Fitting a minibinder to methylmalonyl-CoA epimerase

This site asks a binder to cover nonpolar side chains while accommodating the charged and polar groups scattered among them. The target is methylmalonyl-CoA epimerase from Candidatus Calescamantes bacterium, and the surface in question is built largely from strands, where leucines, isoleucines and aromatic rings lie beside arginines, glutamates and histidines.

Target sequence: MTAGFLPFSEHIGVAVNNLEEAEKKFEEVLGVKPSGRHRVETEGLTASFIWIGSTRIELLEPFSNDSAVKSFLEKRGEGIHHIAVQVDDFDRKLEELKNKGYRIIGPRIGATGKRVFFIHPKDFLGILLEIVEKGYREKTFEE

Starting binder, 68 residues: MDEKLFAGLSPEDRAEAERLWRNYERFSREALAEARRYDDGKNGELVNTLAVALRVHVAGEILEIRNR

Structure prediction before any mutation:
Amino acid sequence: MTAGFLPFSEHIGVAVNNLEEAEKKFEEVLGVKPSGRHRVETEGLTASFIWIGSTRIELLEPFSNDSAVKSFLEKRGEGIHHIAVQVDDFDRKLEELKNKGYRIIGPRIGATGKRVFFIHPKDFLGILLEIVEKGYREKTFEE
Amino acid sequence: MDEKLFAGLSPEDRAEAERLWRNYERFSREALAEARRYDDGKNGELVNTLAVALRVHVAGEILEIRNR
């Protein structure tokens, strides 16, 4: 067992046409402010990060015509681009979905040391779904 | 590397963020290579979607370290 697993933040990526307008909606409706923005040059987008409890919202505004987020917006409009969540029964979930014919990337050891797999967006509502194994399970009694 | 993500971190937090970044580079390389097989080496829709998610994710994790 390794004790060095990094924490994982569950998150939802949302493609938006305009960051300022989207940030204002979050503030007006939920009373939350962005904690920061980051220009992701390699992907041609600016991300804004907003915390709702322990969940991170990642607002994605393209600034390049080559950005995959620009293509997403042109094809589908504003909406959920990706979701990452932890599950308790990682192996069982993985096998169930494989048996049902879902197209899966992984499983692989992710950056935080937890196993992950992805479901192809065409098999999940046009959304890239990342399933993450929970790090530590709750301890029960041990001697 | 994106110096703004690392700016202002304590030495301990910077070490953690740099380790996370290296792990993410390995993970991204491996996951994107596997995803390319689904895209048949063409169009790149899955690969490009995954690349966005992975890179934005690591940026968010590092900003969380900065903001704690």
């Amino acid at each position: 067992m390794t004790a060095g697993f990094l924490p994982f933040s569950e998150h939802i990526g949302v493609a938006v046409n305009n960051l300022e307008e989207a940030e204002k909606k979050f503030e007006e409706v939920l009373g939350v402010k962005p904690s920061g923005r980051h220009r992701v040059e390699t992907e041609g987008l600016t991300a804004s990060f907003i915390w709702i409890g322990s969940t991170r919202i990642e607002l994605l505004e393209p600034f390049s015509n080559d950005s995959a987020v620009k293509s997403f917006l042109e094809k589908r409009g504003e909406g959920i681009h990706h979701i990452a969540v932890q599950v308790d029964d990682f192996d069982r979930k993985l096998e169930e979905l494989k048996n049902k014919g879902y197209r899966i990337i992984g499983p692989r050891i992710g950056a935080t040391g937890k196993r992950v797999f992805f479901i192809h967006p065409k098999d999940f509502l046009g959304i890239l779904l990342e399933i993450v194994e929970k790090g530590y399970r709750e301890k029960t009694f041990e001697e | 590397m994106d110096e703004k993500l690392f700016a202002g971190l304590s030495p301990e937090d910077r070490a953690e963020a740099e380790r996370l970044w290296r792990n993410y580079e390995r993970f991204s390389r491996e996951a994107l290579a596997e995803a390319r097989r689904y895209d048949d080496g063409k169009n790149g829709e899955l690969v490009n979607t995954l690349a966005v998610a992975l890179r934005v994710h690591v940026a968010g994790e590092i900003l969380e370290i900065r903001n704690r």

The binder meets the target through two helices and an N-terminal loop. Each round makes one replacement in the working design, the best binder so far. All structures and binding outcomes here are predictions, judged by how a model scores the interface and not by experiment.

1. E64I, in helix 2, is far inferior by the score to the starting design. Binder E64 forms a salt bridge with target R56, hydrogen-bonds to target S9 and lies against target W51. Isoleucine can make neither polar interaction, which may be why the model finds no reliable placement for the variant.

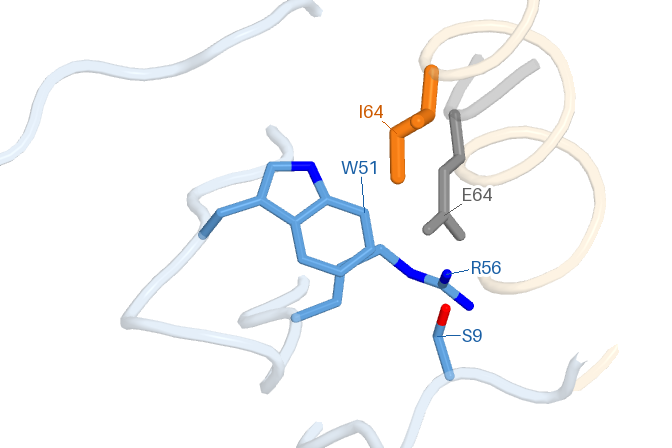
E64I overlaid on the earlier pose, with the old side chain gray, the new one orange and target S9, W51 and R56 blue. These views use one predicted model apiece and draw its polar contacts as dashes; some don't hold up in repeat predictions, and the text doesn't count them.

2. G60A also proves far inferior. This helix 2 glycine only grazes target F49 and R56, and with alanine the binding arrangement becomes uncertain. The helix may pass too close to the target here to admit even a methyl group.

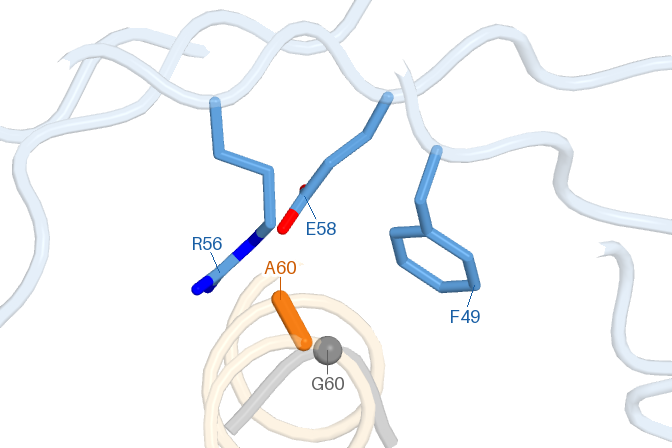
G60A overlaid on the earlier pose, near target F49, R56 and E58.

3. With D2E, the score is far inferior. From the N-terminal loop, binder D2 touches target H38 and hydrogen-bonds to it. Glutamate keeps the charge but carries it one carbon farther out, so reach may matter, although there is no dependable model of the variant to check.

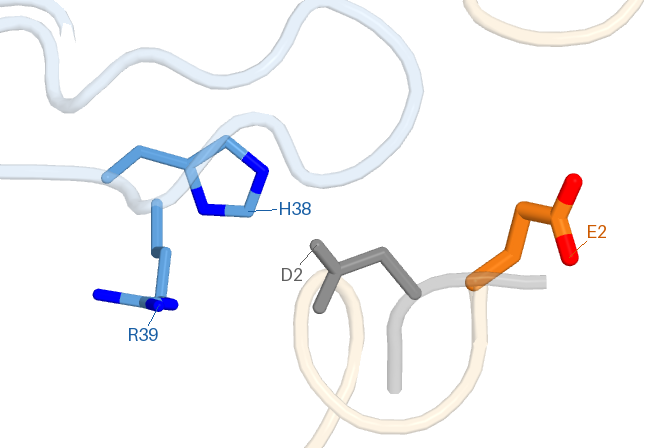
D2E overlaid on the earlier pose, beside target H38 and R39.

4. D2S gives a far inferior design, again without a trustworthy pose. Serine can hydrogen-bond, but it is neutral and shorter than aspartate. Taken together, the two replacements suggest that aspartate's combination of length and charge suits the approach to target H38.

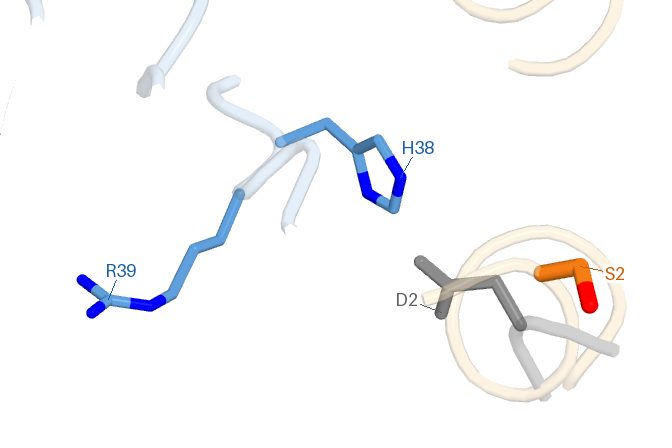
D2S overlaid on the earlier pose, beside target H38 and R39.

5. The score rates V52M far inferior. Binder V52, in helix 2, nestles among target E43, L45, V69 and H81. The variant cannot be placed with confidence, plausibly because a long methionine overfills a space suited to compact valine.

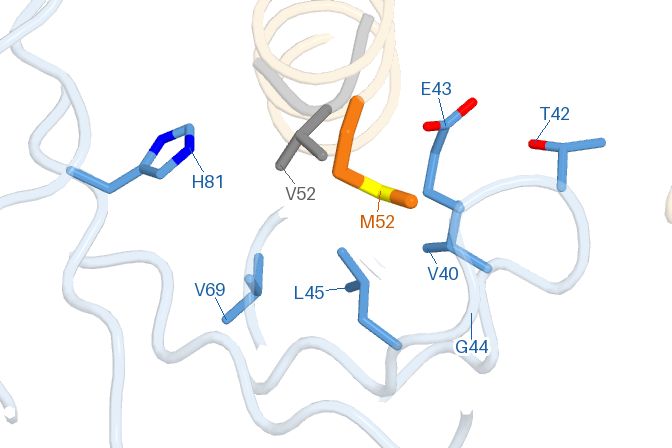
V52M overlaid on the earlier pose, among target E43, L45, V69 and H81.

6. L54M is far superior by the score and becomes the working design. At this helix 2 position, leucine and methionine both rest on target F118, while elsewhere binder H57 loses its hydrogen bond to target H11. These contacts do not explain the gain. One possibility is that flexible, unbranched methionine adapts better to the aromatic ring.

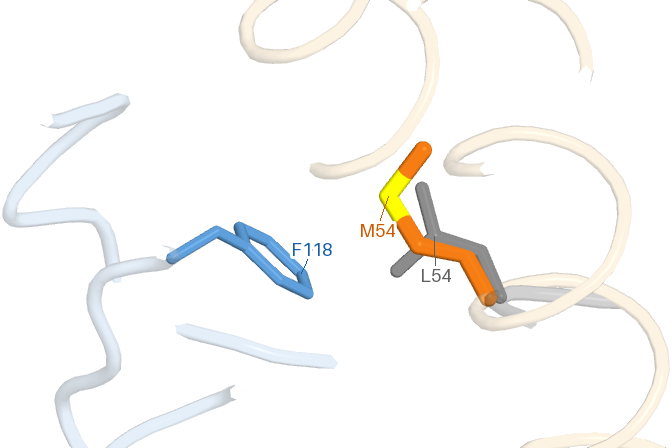
L54M beside target F118.

7. F27L is far inferior to the new working design. From helix 1, binder F27 spreads across target R108, I109, G110, V116 and F118. Leucine is also hydrophobic but lacks that broad, flat face, and reduced coverage may be why no convincing complex emerges in this background.

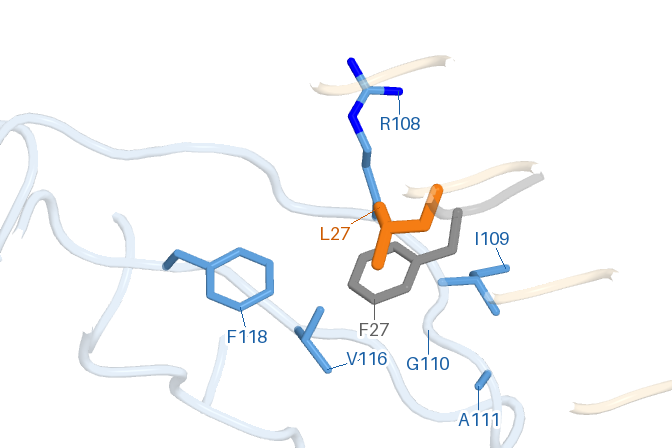
F27L overlaid on the earlier pose, near target R108, G110, V116 and F118.

8. H57F leaves the score essentially unchanged and is not kept. Binder H57, in helix 2, leans on target H11. Phenylalanine preserves that contact and reaches target T112, while its backbone hydrogen-bonds to target R56. The polar ring nitrogens of histidine therefore seem dispensable.

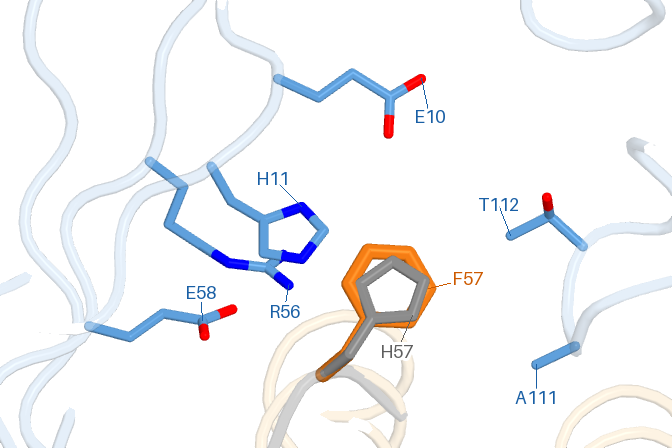
H57F with target H11, R56 and T112.

9. L50R comes out far inferior. Binder L50, in helix 2, sits against target F118 and L128, and arginine still touches both, but it brings a charge to a nonpolar patch. Neighboring contacts also shift, with binder F27 losing target V116 and F118 while gaining target A111. Both the cost of burying a charge and the disturbed packing could contribute.

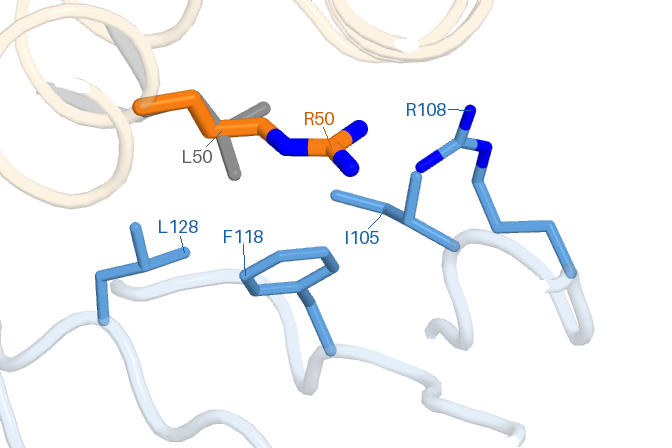
L50R among target I105, R108, F118 and L128.

10. V56N is far inferior by the score. Binder V56, in helix 2, fits against target L45, F49, E58 and L60, whereas asparagine only brushes them. The two side chains are similar in size, so the likely fault is a polar amide where hydrophobic packing is needed. A salt bridge regained between binder E64 and target R56 does not compensate.

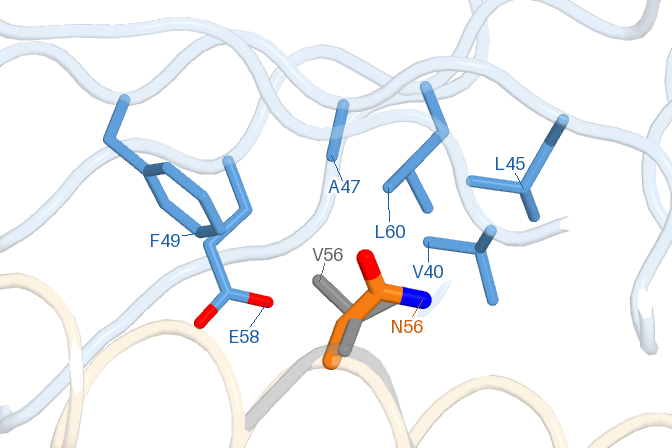
V56N among target L45, F49, E58 and L60.

11. E30Q scores about level with the working design, which stays as it is. Binder E30, in helix 1, lies along target R108 and forms a salt bridge with it. Glutamine keeps the packing and supplies a hydrogen bond, suggesting that a neutral partner is enough here.

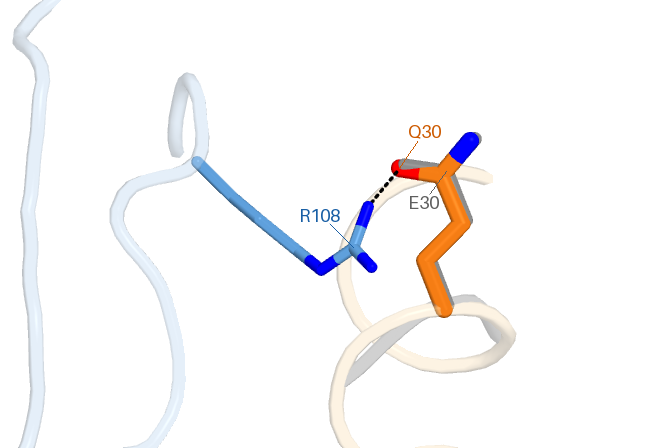
E30Q beside target R108.

12. E30R yields a far inferior score. The salt bridge partner of target R108 becomes another positive charge, and the model no longer settles on a reliable complex. Since both glutamate and glutamine are accepted, repulsion or added bulk is a likelier cause than the loss of negative charge.

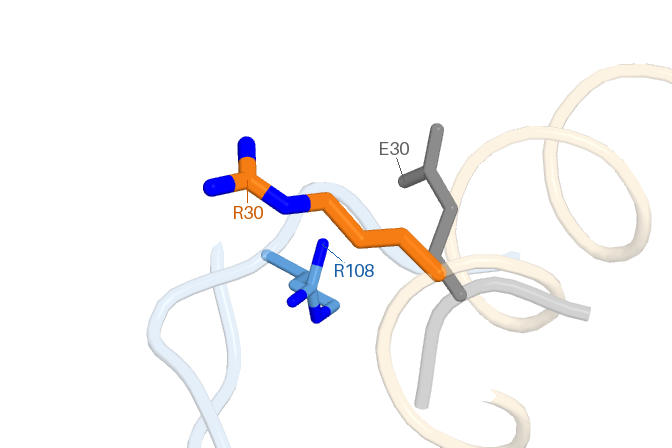
E30R overlaid on the earlier pose, beside target R108.

13. H57Y ranks far inferior. Histidine and phenylalanine both fit against target H11, yet the tyrosine variant has no credible pose. Tyrosine differs from phenylalanine only by a hydroxyl, which may find too little room or no suitable hydrogen-bond partner.

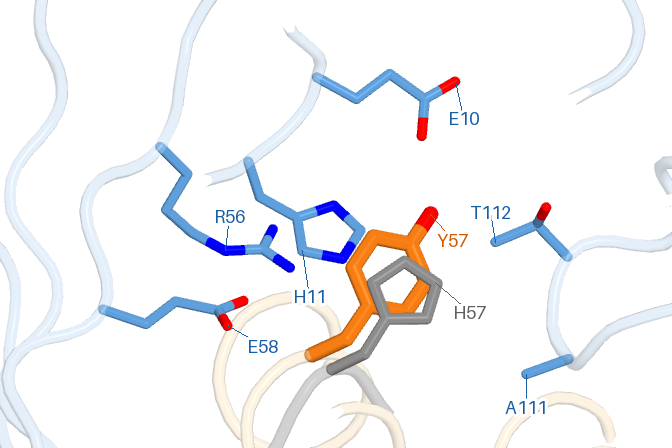
H57Y overlaid on the earlier pose, near target E10, H11, R56 and E58.

14. By the score, A35Y is far inferior. Binder A35, in helix 1, scarcely reaches target I105, while tyrosine packs against it. Binder A59 also gains contact with target H38, and binder E64 a salt bridge with target R56. The contacts leave the decline unexplained, and show that a fuller interface need not mean stronger predicted binding.

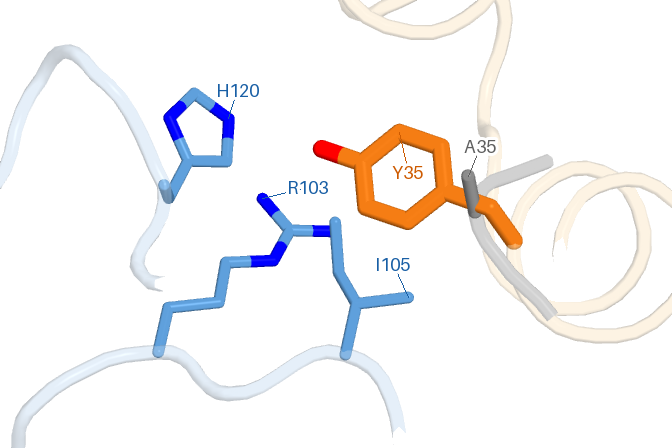
A35Y with target R103, I105 and H120.

15. M54Y is inferior, so methionine stays. Tyrosine contacts target F118, just as methionine and leucine do. Since the score prefers methionine to both, the way the side chain fits probably matters, with a pliable chain serving better than a branched one or a rigid ring.

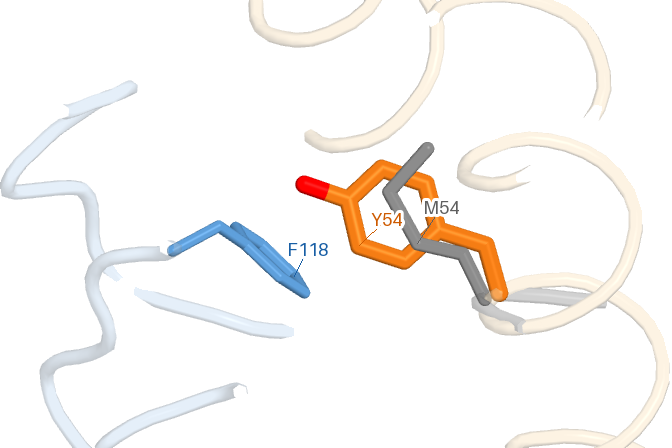
M54Y beside target F118.

16. A31S earns a superior score and joins L54M in the working design. Binder A31, in helix 1, makes only glancing contact with target I105 and R108. Serine adds a hydroxyl that hydrogen-bonds to that arginine, which binder E30 and E34 also engage. The gain probably comes from adding a polar partner with very little extra bulk.

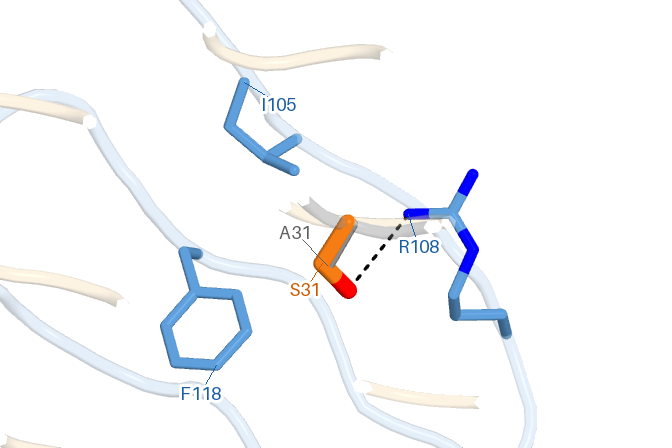
A31S with target I105, R108 and F118.

17. E64I, now made alongside L54M and A31S, is inferior by the score. In this working design, binder E64 both touches target W51 and hydrogen-bonds to it. Isoleucine retains only the packing, and binder L46 loses contact with target I105. The penalty is milder than in round 1, but both rounds suggest that a polar group is useful here.

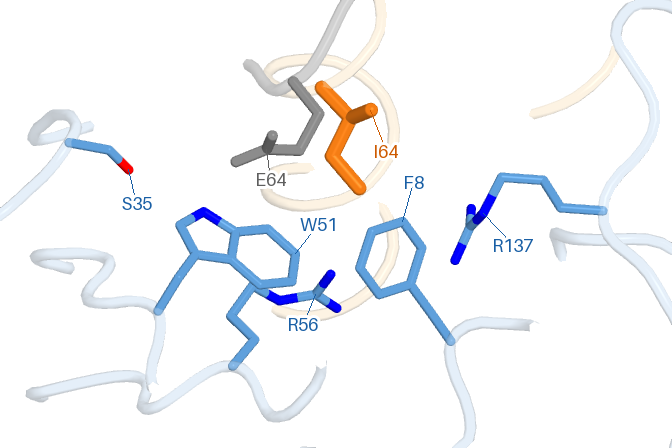
E64I near target S35, W51 and R56.

18. A59D makes no appreciable difference to the score and is not carried forward. Binder A59, in helix 2, skims target H38 and F49, while aspartate packs against that histidine and hydrogen-bonds to it. Binder R55 gains a hydrogen bond to target T42, but binder D2 loses its bond to target H38, so gains and losses may cancel.

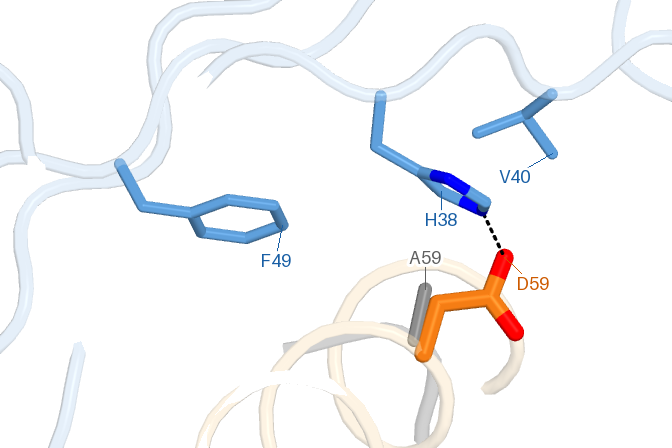
A59D with target H38, V40 and F49.

19. F27L, repeated with A31S in place, scores about even with the working design and is not adopted. Leucine keeps the contacts with target R108 and G110 but gives up target V116 and F118. Only A31S separates this variant from the far inferior one of round 7, so the serine's hydrogen bond may make the binder less dependent on the ring.

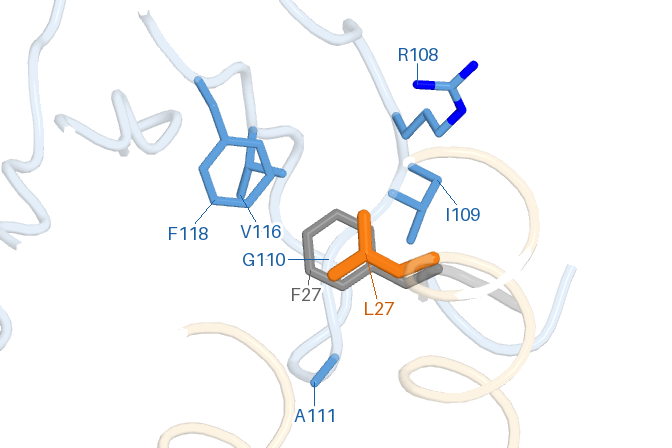
F27L near target R108, G110, V116 and F118.

The best design overall carries L54M and A31S. It is far superior to the start by the score, and its interface is predicted with confidence.

Final sequence: MDEKLFAGLSPEDRAEAERLWRNYERFSRESLAEARRYDDGKNGELVNTLAVAMRVHVAGEILEIRNR

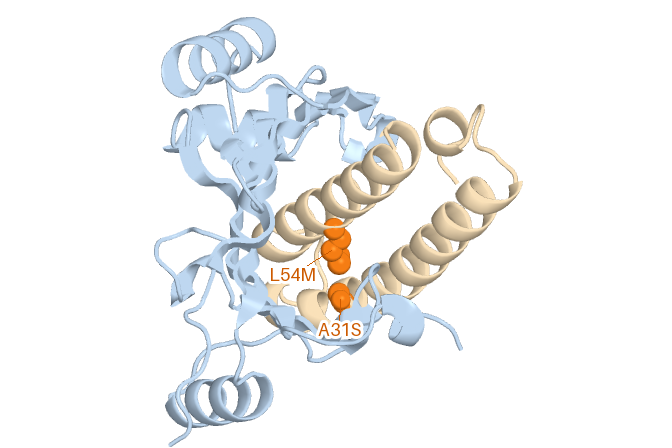
The whole final complex, with the target pale blue, the binder pale orange and the side chains from L54M and A31S as orange spheres.

Against this target, the predictions favor a closely fitted nonpolar face on binder helix 2. That means methionine at 54 against target F118, leucine at 50 against target F118 and L128, compact valines at 52 and 56 beside target L45, and glycine at 60. Binder position 57 accepts histidine or phenylalanine against target H11.

Around that face, they favor well-placed polar groups. Target R108 is met by binder S31, E34 and either glutamate or glutamine at 30. Binder F27 covers the adjoining surface, and leucine matches it only in the design that has S31. Aspartate is preferred at binder position 2, by target H38, and glutamate at 64, by target W51.

The predictions disfavor a positive charge at binder position 30 or 50, a polar amide at 56, isoleucine at 64, extra bulk at 35, 52 or 60, and tyrosine at 54 or 57.